Engineer: The target is bacterial translation initiation factor IF-1, and the binder is a nanobody.

Target sequence: MARARRPKKAPSDEKEKGIELEGTVIENLPNARFRVRLDEGDMEVLAHVSGKMRMHYIRILPGDRVRLELSPYDLTMGRIVYRYK

Starting nanobody: EVQLVESGGGLVQPGRSLTLSCAASGFTFSISYDGWYRQAPGKQRELVAAILFSRTNYADSVKGRFTISRDNAKNSIYLQMNSLRPEDTALYYCARPPIEGGYFGPAVWGQGTQVTVSS

Structure prediction before any mutation:
Amino acid sequence: MARARRPKKAPSDEKEKGIELEGTVIENLPNARFRVRLDEGDMEVLAHVSGKMRMHYIRILPGDRVRLELSPYDLTMGRIVYRYK
Amino acid sequence: EVQLVESGGGLVQPGRSLTLSCAASGFTFSISYDGWYRQAPGKQRELVAAILFSRTNYADSVKGRFTISRDNAKNSIYLQMNSLRPEDTALYYCARPPIEGGYFGPAVWGQGTQVTVSS
């Protein structure tokens, strides 16, 4: 049985890839922002939640382990793309 | 103030190699998001390669052909470009955002170095 493939726009029309990092949420901030301590580099990054995670009502709390994506065009704000259990 | 100078561009034939260099002053490389970007005429600037800590990221169009590297002793980053193709023709920029207070600052850009790949 052949599986149907959904037609999609070219990948270049979607958001750009960035370096992904892992960290721990330190603090929830106003306007759905978070302060995240990176696992490497003894650094903290401000971040917001990805649109997909917001659409699925995923809550982020201090102490949560997360994966962030840093935009190569704007490093002042990271984007949380995954919450680990 | 941070200053970036790119070098190593030129005119080369398809299939050949070039090494680009980006020398920085005014900060250390131990904690920075270093990147190579390119812009062809009539196109938007795009990421080519980036390095942060031990992690690298490459545009799909250059994976396996280009390698970003960092030399902290020379305060420089490099882009080794192998198997060059005409579509790699562009003005190449480096960007190396400074670190302030444990956070990344805004990107600082160089003036660029031209790479032209043509028969």

Where does it sit?

Analyst: On a patch of strands and loops, where the target's hydrophobic Ile19, Leu21, Met43, Leu70, Pro72 and Leu75 lie alongside its acidic Glu40 and Glu44. Numbering runs sequentially along each chain, with no antibody scheme. All structures and binding effects here are computed, so they are plausible estimates rather than measurements.

Engineer: What does Tyr33→Glu do in CDR1?

Analyst: It is predicted to diminish binding sharply. Tyr33 rests against the target's Ile19, Leu70, Pro72 and Leu75, while the glutamate candidate cannot be placed reliably. Replacing a ring with a charge among those nonpolar residues is probably costly.

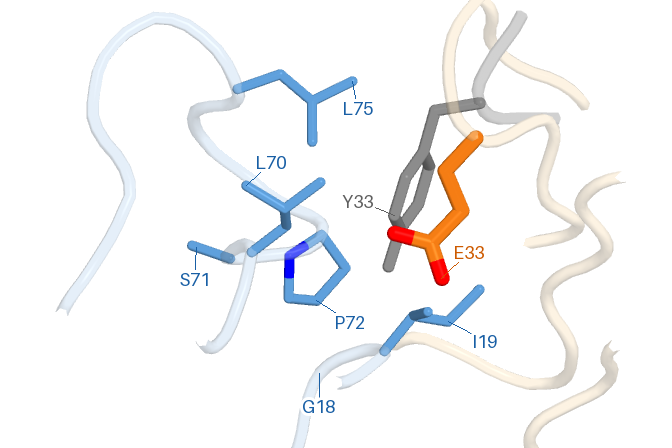
Tyr33→Glu overlaid on the earlier pose, with the old side chain gray, the new one orange, and target residues including Ile19, Leu70 and Leu75 blue. The close-ups each come from a single predicted structure, whose polar contacts are dashed; some don't hold up in repeat predictions, and the text doesn't count them.

Engineer: And Phe104→Leu + Ala107→Met in CDR3?

Analyst: This candidate ranks higher and becomes the current lead. Leu104 keeps the target's Met43 and Leu75 but gives up Leu70. Met107 reaches target Leu75, where alanine made no lasting contact. The added hydrophobic coverage may help, though neither edit can be credited alone.

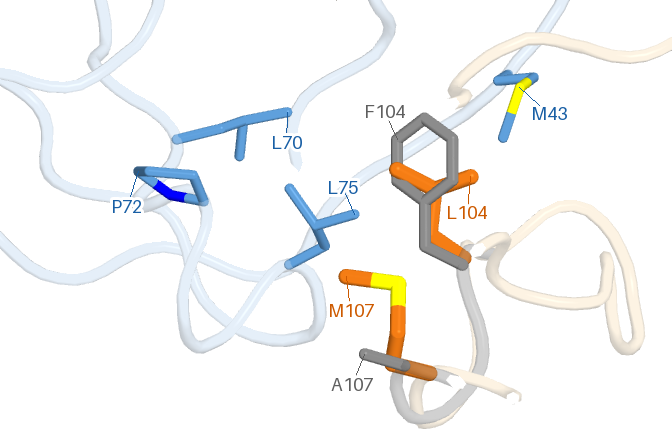
Phe104→Leu + Ala107→Met beside target Met43, Leu70, Pro72 and Leu75.

Engineer: How about Arg55→Thr + Tyr103→Trp?

Analyst: Computed binding goes down. In CDR2, Arg55 forms a salt bridge with target Glu40 and a hydrogen bond to the Glu20 backbone; threonine only meets Ile19. In CDR3, tryptophan loses tyrosine's hydrogen bond to target Glu44 and lies against Leu46 and Thr76. Either polar loss could matter.

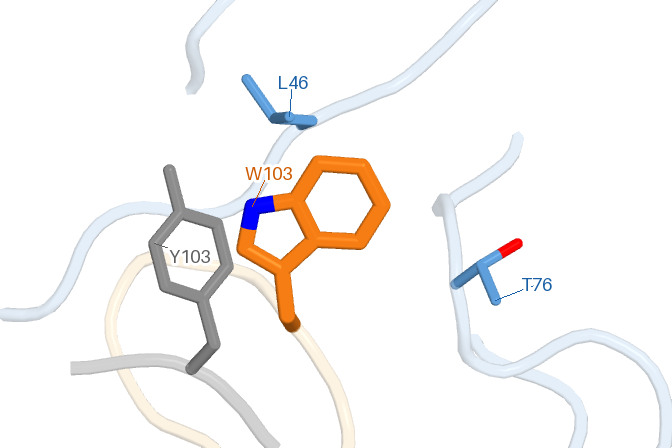
Tyr103→Trp near target Leu46 and Thr76, with the old binder overlaid on the new pose.

Engineer: What comes of Ser54→Ile + Tyr103→His?

Analyst: The calculation strongly disfavors it. In the current lead, Ser54 and Tyr103 hydrogen-bond to the target's Glu40 and Glu44, respectively. Isoleucine has no hydroxyl and histidine has less reach, but with no dependable structure, that explanation is tentative.

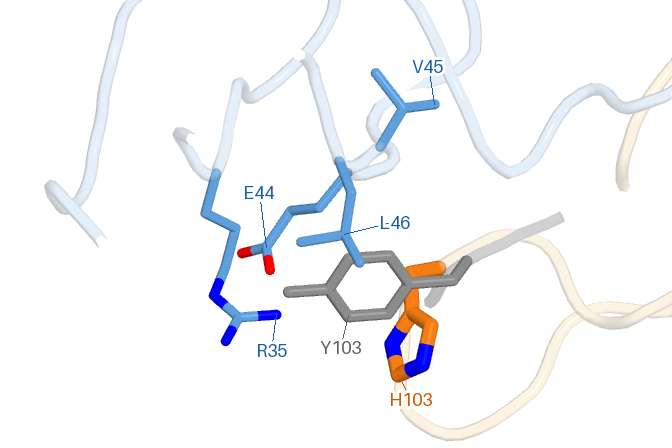
Tyr103→His with target Arg35, Glu44, Val45 and Leu46.

Engineer: And Leu52→Pro + Leu104→Phe + Met107→Tyr?

Analyst: It ranks lower. Phe104 regains target Leu70, and Tyr107 adds a hydrogen bond to the target's Pro72 backbone. In CDR2, however, Pro52 loses leucine's contact with target Leu21 and may strain its own backbone. Added contacts do not guarantee a better candidate.

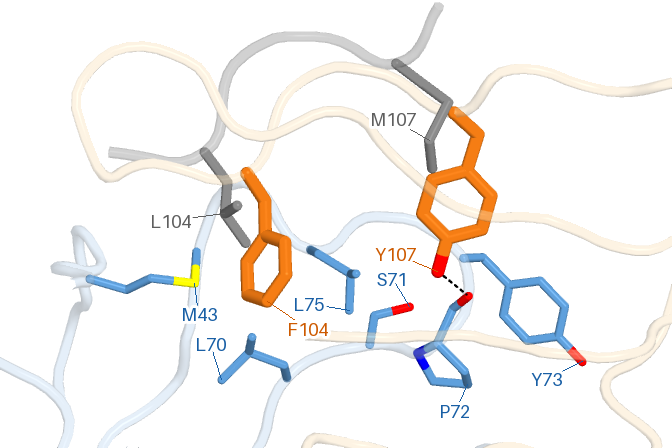
Leu104→Phe + Met107→Tyr among target Met43, Leu70, Pro72, Tyr73 and Leu75.

Engineer: What about Leu52→Tyr + Pro97→Leu + Tyr103→Asn?

Analyst: Predicted binding falls steeply, and no trustworthy arrangement emerges. The edits alter three contact points: Leu52 on the target's Ile19 and Leu21, Pro97 on its Leu75, and Tyr103 around its Glu44. The first two replacements may crowd the interface, while asparagine may fall short.

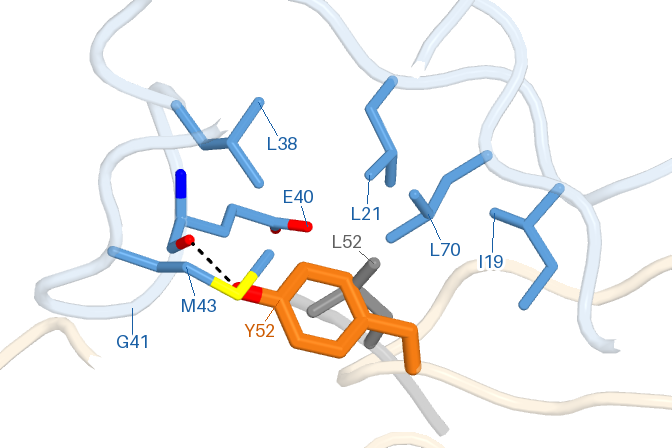
Leu52→Tyr near target Ile19, Leu21, Met43 and Leu70.

Engineer: How does Tyr33→Arg + Ser54→Phe fare?

Analyst: It ranks far lower, with its placement uncertain. Phenylalanine cannot make serine's hydrogen bond to target Glu40, and arginine brings a charge to where Tyr33 meets target Ile19 and Leu75. As with glutamate, that patch seems unsuited to charge, although the second edit clouds the comparison.

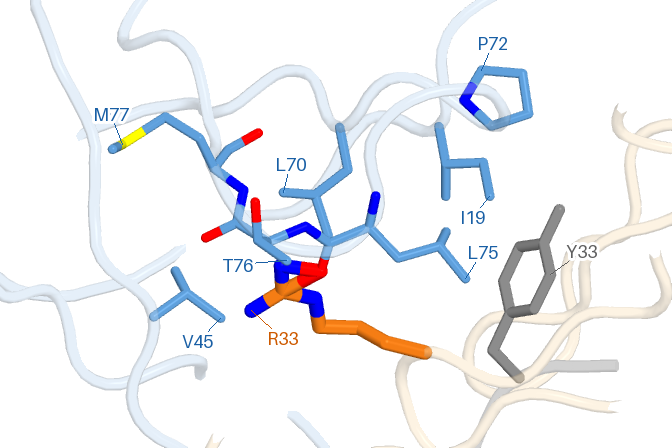
Tyr33→Arg with target Ile19, Leu70, Pro72 and Leu75.

Engineer: What does Arg55→Lys do alone?

Analyst: Computed binding is essentially unchanged, so the current lead stays. Lysine lies along the target's Ile19, Glu20 and Leu21 without arginine's salt bridge or backbone hydrogen bond. Those bonds therefore look dispensable, at least when a long, positive side chain remains.

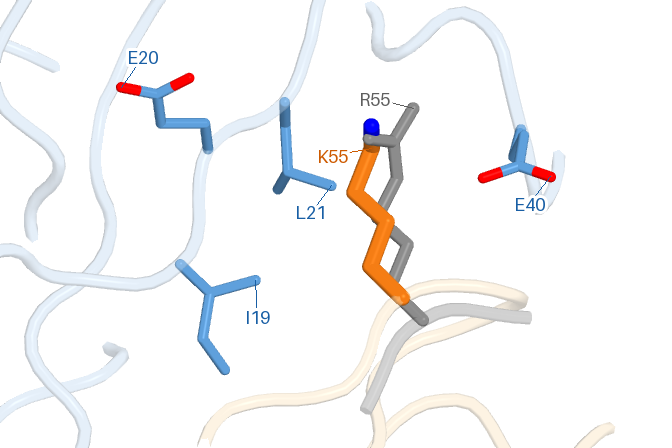
Arg55→Lys beside target Ile19, Glu20, Leu21 and Glu40.

Engineer: And Pro97→Ile in CDR3?

Analyst: It is disfavored by the calculation. Isoleucine keeps target Leu75 and adds Pro72, but the nanobody shifts, and its framework Tyr37 loses a hydrogen bond to that proline's backbone. The branched side chain may displace useful contacts.

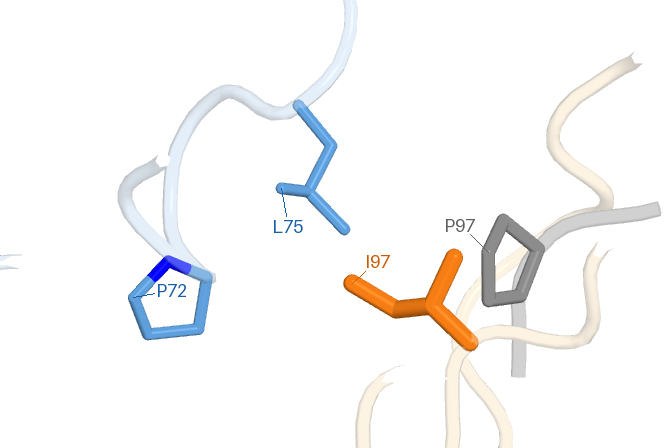
Pro97→Ile with target Pro72 and Leu75.

Engineer: What happens with Leu104→Val?

Analyst: That edit is predicted to diminish binding. Leucine spans the target's Met43 and Leu75, whereas valine sits by Asp74 and Leu75 in a shifted complex. Valine may be too short to fill the same space.

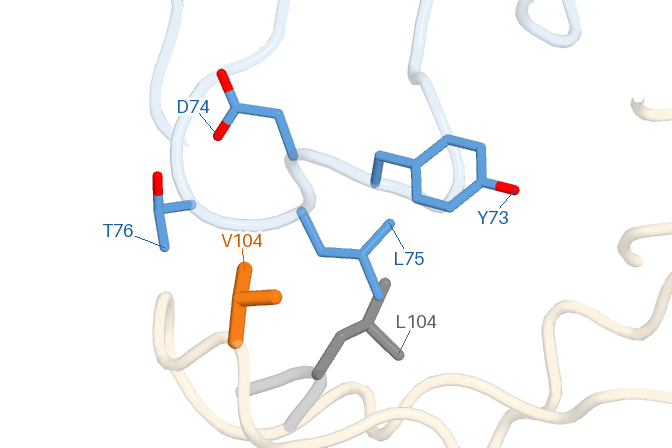
Leu104→Val near target Asp74 and Leu75, with the old binder overlaid on the new pose.

Engineer: And Ser32→Asn in CDR1?

Analyst: It ranks about level and is not kept. Either side chain only grazes target Met43, suggesting that this position contributes little.

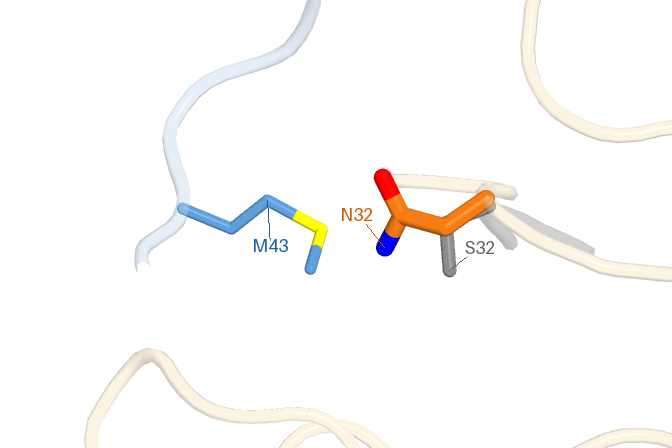
Ser32→Asn beside target Met43.

Engineer: How about Tyr103→Arg?

Analyst: Computed binding goes up, making this the current lead. Tyrosine contacts the target's Arg35, Glu44, Val45 and Leu46; arginine retains only Leu46. The nanobody moves, bringing its Ile31 onto target Met43 and letting its Tyr33 hydrogen-bond to the target's Leu70 backbone. Other contacts disappear, including binder Tyr37's hydrogen bond, so the contacts do not clearly explain the gain.

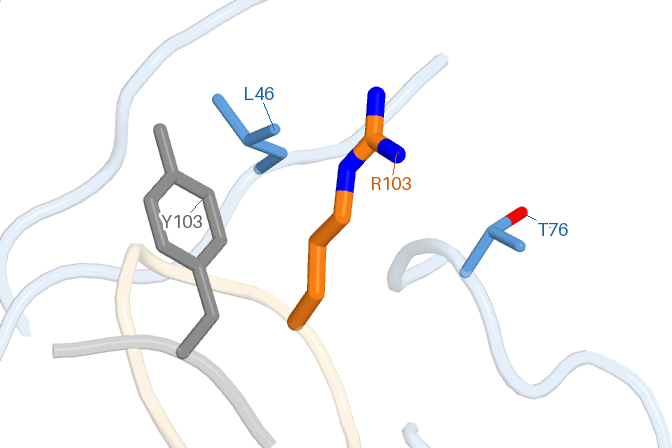
Tyr103→Arg near target Leu46 and Thr76, with the old binder overlaid on the new pose.

Engineer: What about Arg103→Ile + Leu104→Val?

Analyst: This candidate is heavily disfavored by the calculation. Ile103 loses target Leu46 and finds no stable partner, while Val104 trades target Pro72 for Thr76. The backbone hydrogen bond between binder Gly102 and target Leu46 also goes. Adjacent beta-branched residues may distort CDR3.

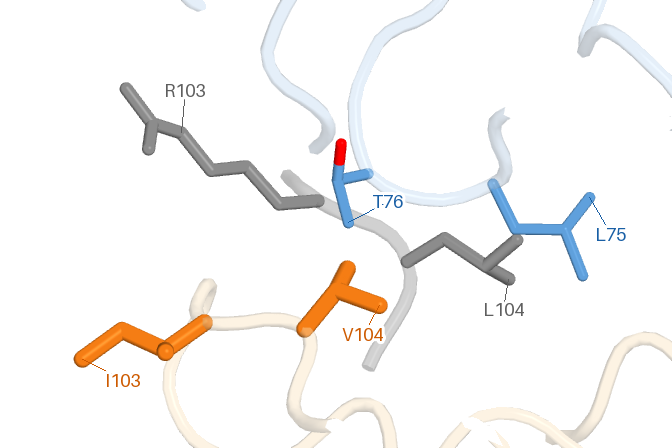
Arg103→Ile + Leu104→Val near target Leu75 and Thr76, with the old binder overlaid on the new pose.

Engineer: And Phe53→Lys + Arg55→Lys in CDR2?

Analyst: Modelled binding drops sharply, leaving no credible docking. Phe53 covers the target's Leu21, Glu40, Gly41 and Met43. Since Arg55→Lys alone is neutral in an earlier lead, losing the ring is the likelier cause.

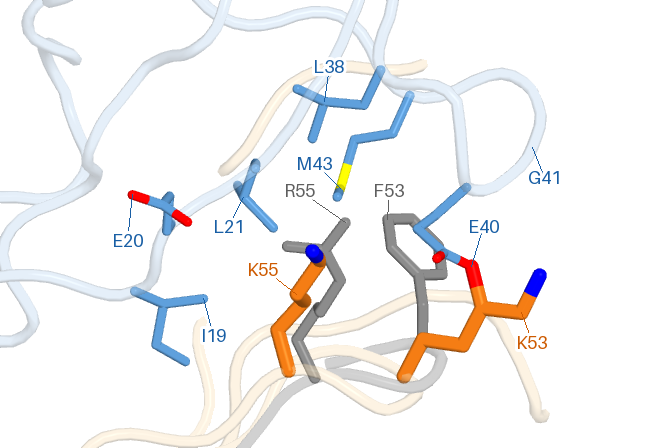
Phe53→Lys + Arg55→Lys with target Ile19, Leu21, Glu40 and Met43.

Engineer: What does Thr56→Gln + Asn57→Glu do?

Analyst: It ranks lower, and the complex shifts. Gln56 loses threonine's faint contact with target Ile19. Glu57 keeps Ile19 but loses asparagine's contact with target Gly18 and its hydrogen bond to the Lys17 backbone, possibly because glutamate's side chain cannot donate one.

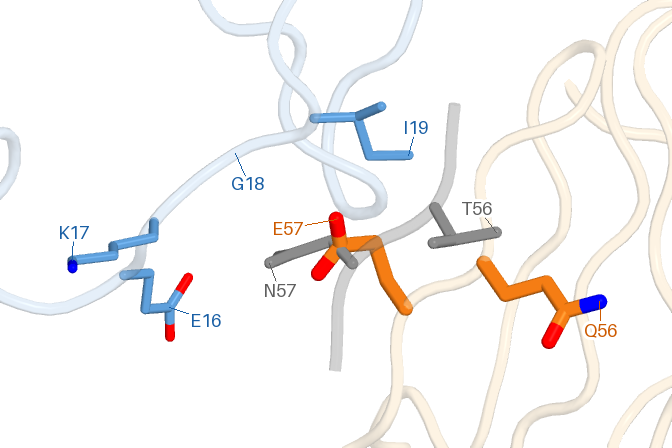
Thr56→Gln + Asn57→Glu beside target Glu16, Lys17, Gly18 and Ile19.

Engineer: How does Leu52→Trp + Phe53→Arg + Arg55→Leu fare?

Analyst: It is predicted to diminish binding greatly, and its geometry is unresolved. Leu52 only skims the target's Ile19, Leu21 and Leu70, yet tryptophan may be too bulky there. The binder also loses the Phe53 ring and Arg55's salt bridge to target Glu40, so the causes cannot be separated.

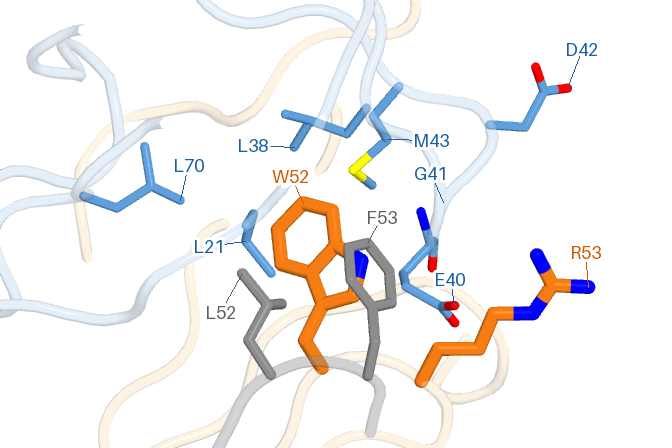
Leu52→Trp + Phe53→Arg among target Leu21, Glu40, Met43 and Leu70.

Engineer: And Arg55→Lys + Pro97→Ser + Ile99→Ala?

Analyst: The calculation favors it, and it becomes the current lead. Of arginine's target partners, Lys55 keeps only Ile19. Ser97 brushes target Leu75, which proline no longer holds, and Ala99 retains target Met43. Binder Tyr37 recovers its hydrogen bond to the target's Pro72 backbone, while binder Tyr33 exchanges Leu70 and Pro72 for Leu75. Smaller CDR3 residues may let the nanobody settle better, but no edit is isolated.

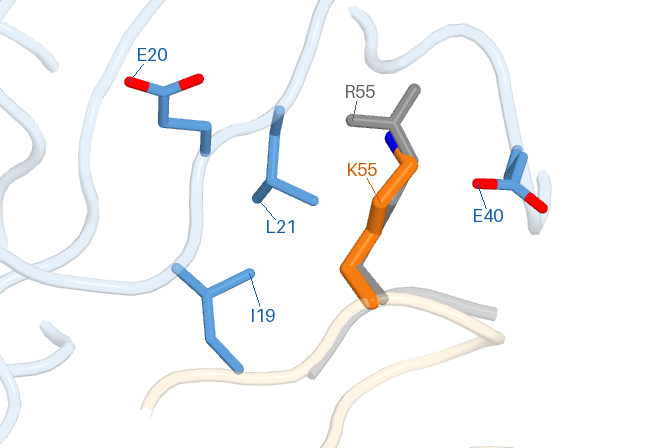
Arg55→Lys with target Ile19, Glu20, Leu21 and Glu40.

Engineer: Which design is best overall?

Analyst: That one, which ranks far above the start and has a confidently predicted interface. It carries Arg55→Lys + Pro97→Ser + Ile99→Ala + Tyr103→Arg + Phe104→Leu + Ala107→Met.

Final nanobody: EVQLVESGGGLVQPGRSLTLSCAASGFTFSISYDGWYRQAPGKQRELVAAILFSKTNYADSVKGRFTISRDNAKNSIYLQMNSLRPEDTALYYCARSPAEGGRLGPMVWGQGTQVTVSS

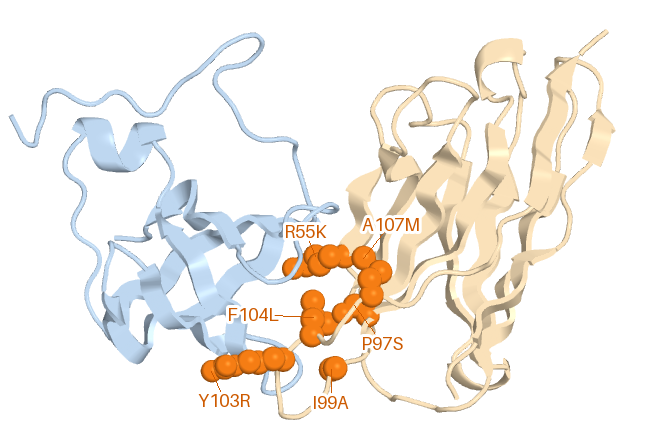
The final complex, with the target pale blue, the binder pale orange and side chains that differ from the start as orange spheres.

Engineer: What does this target want from a binder?

Analyst: The predictions favor hydrophobic coverage: aromatic Tyr33 over the target's Ile19 and Leu75, aromatic Phe53 over its Leu21 and Met43, and aliphatic Leu104 with flexible Met107 around its Leu75. Binder Tyr37 and Asn57 add hydrogen bonds to the target's backbone.

They also favor arginine at binder position 103, which in the final model pairs with target Glu44 despite the target's positive Arg35 nearby. Position 55 accepts lysine or arginine, and small residues at 97 and 99 are favored in combination with that lysine.

The calculations argue against charge at binder positions 33 or 53, isoleucine at 97 and valine at 104. Bulky replacements at 52 or 54 and glutamate at 57 also look unfavorable, though those, like charge at 53, appear only alongside other edits.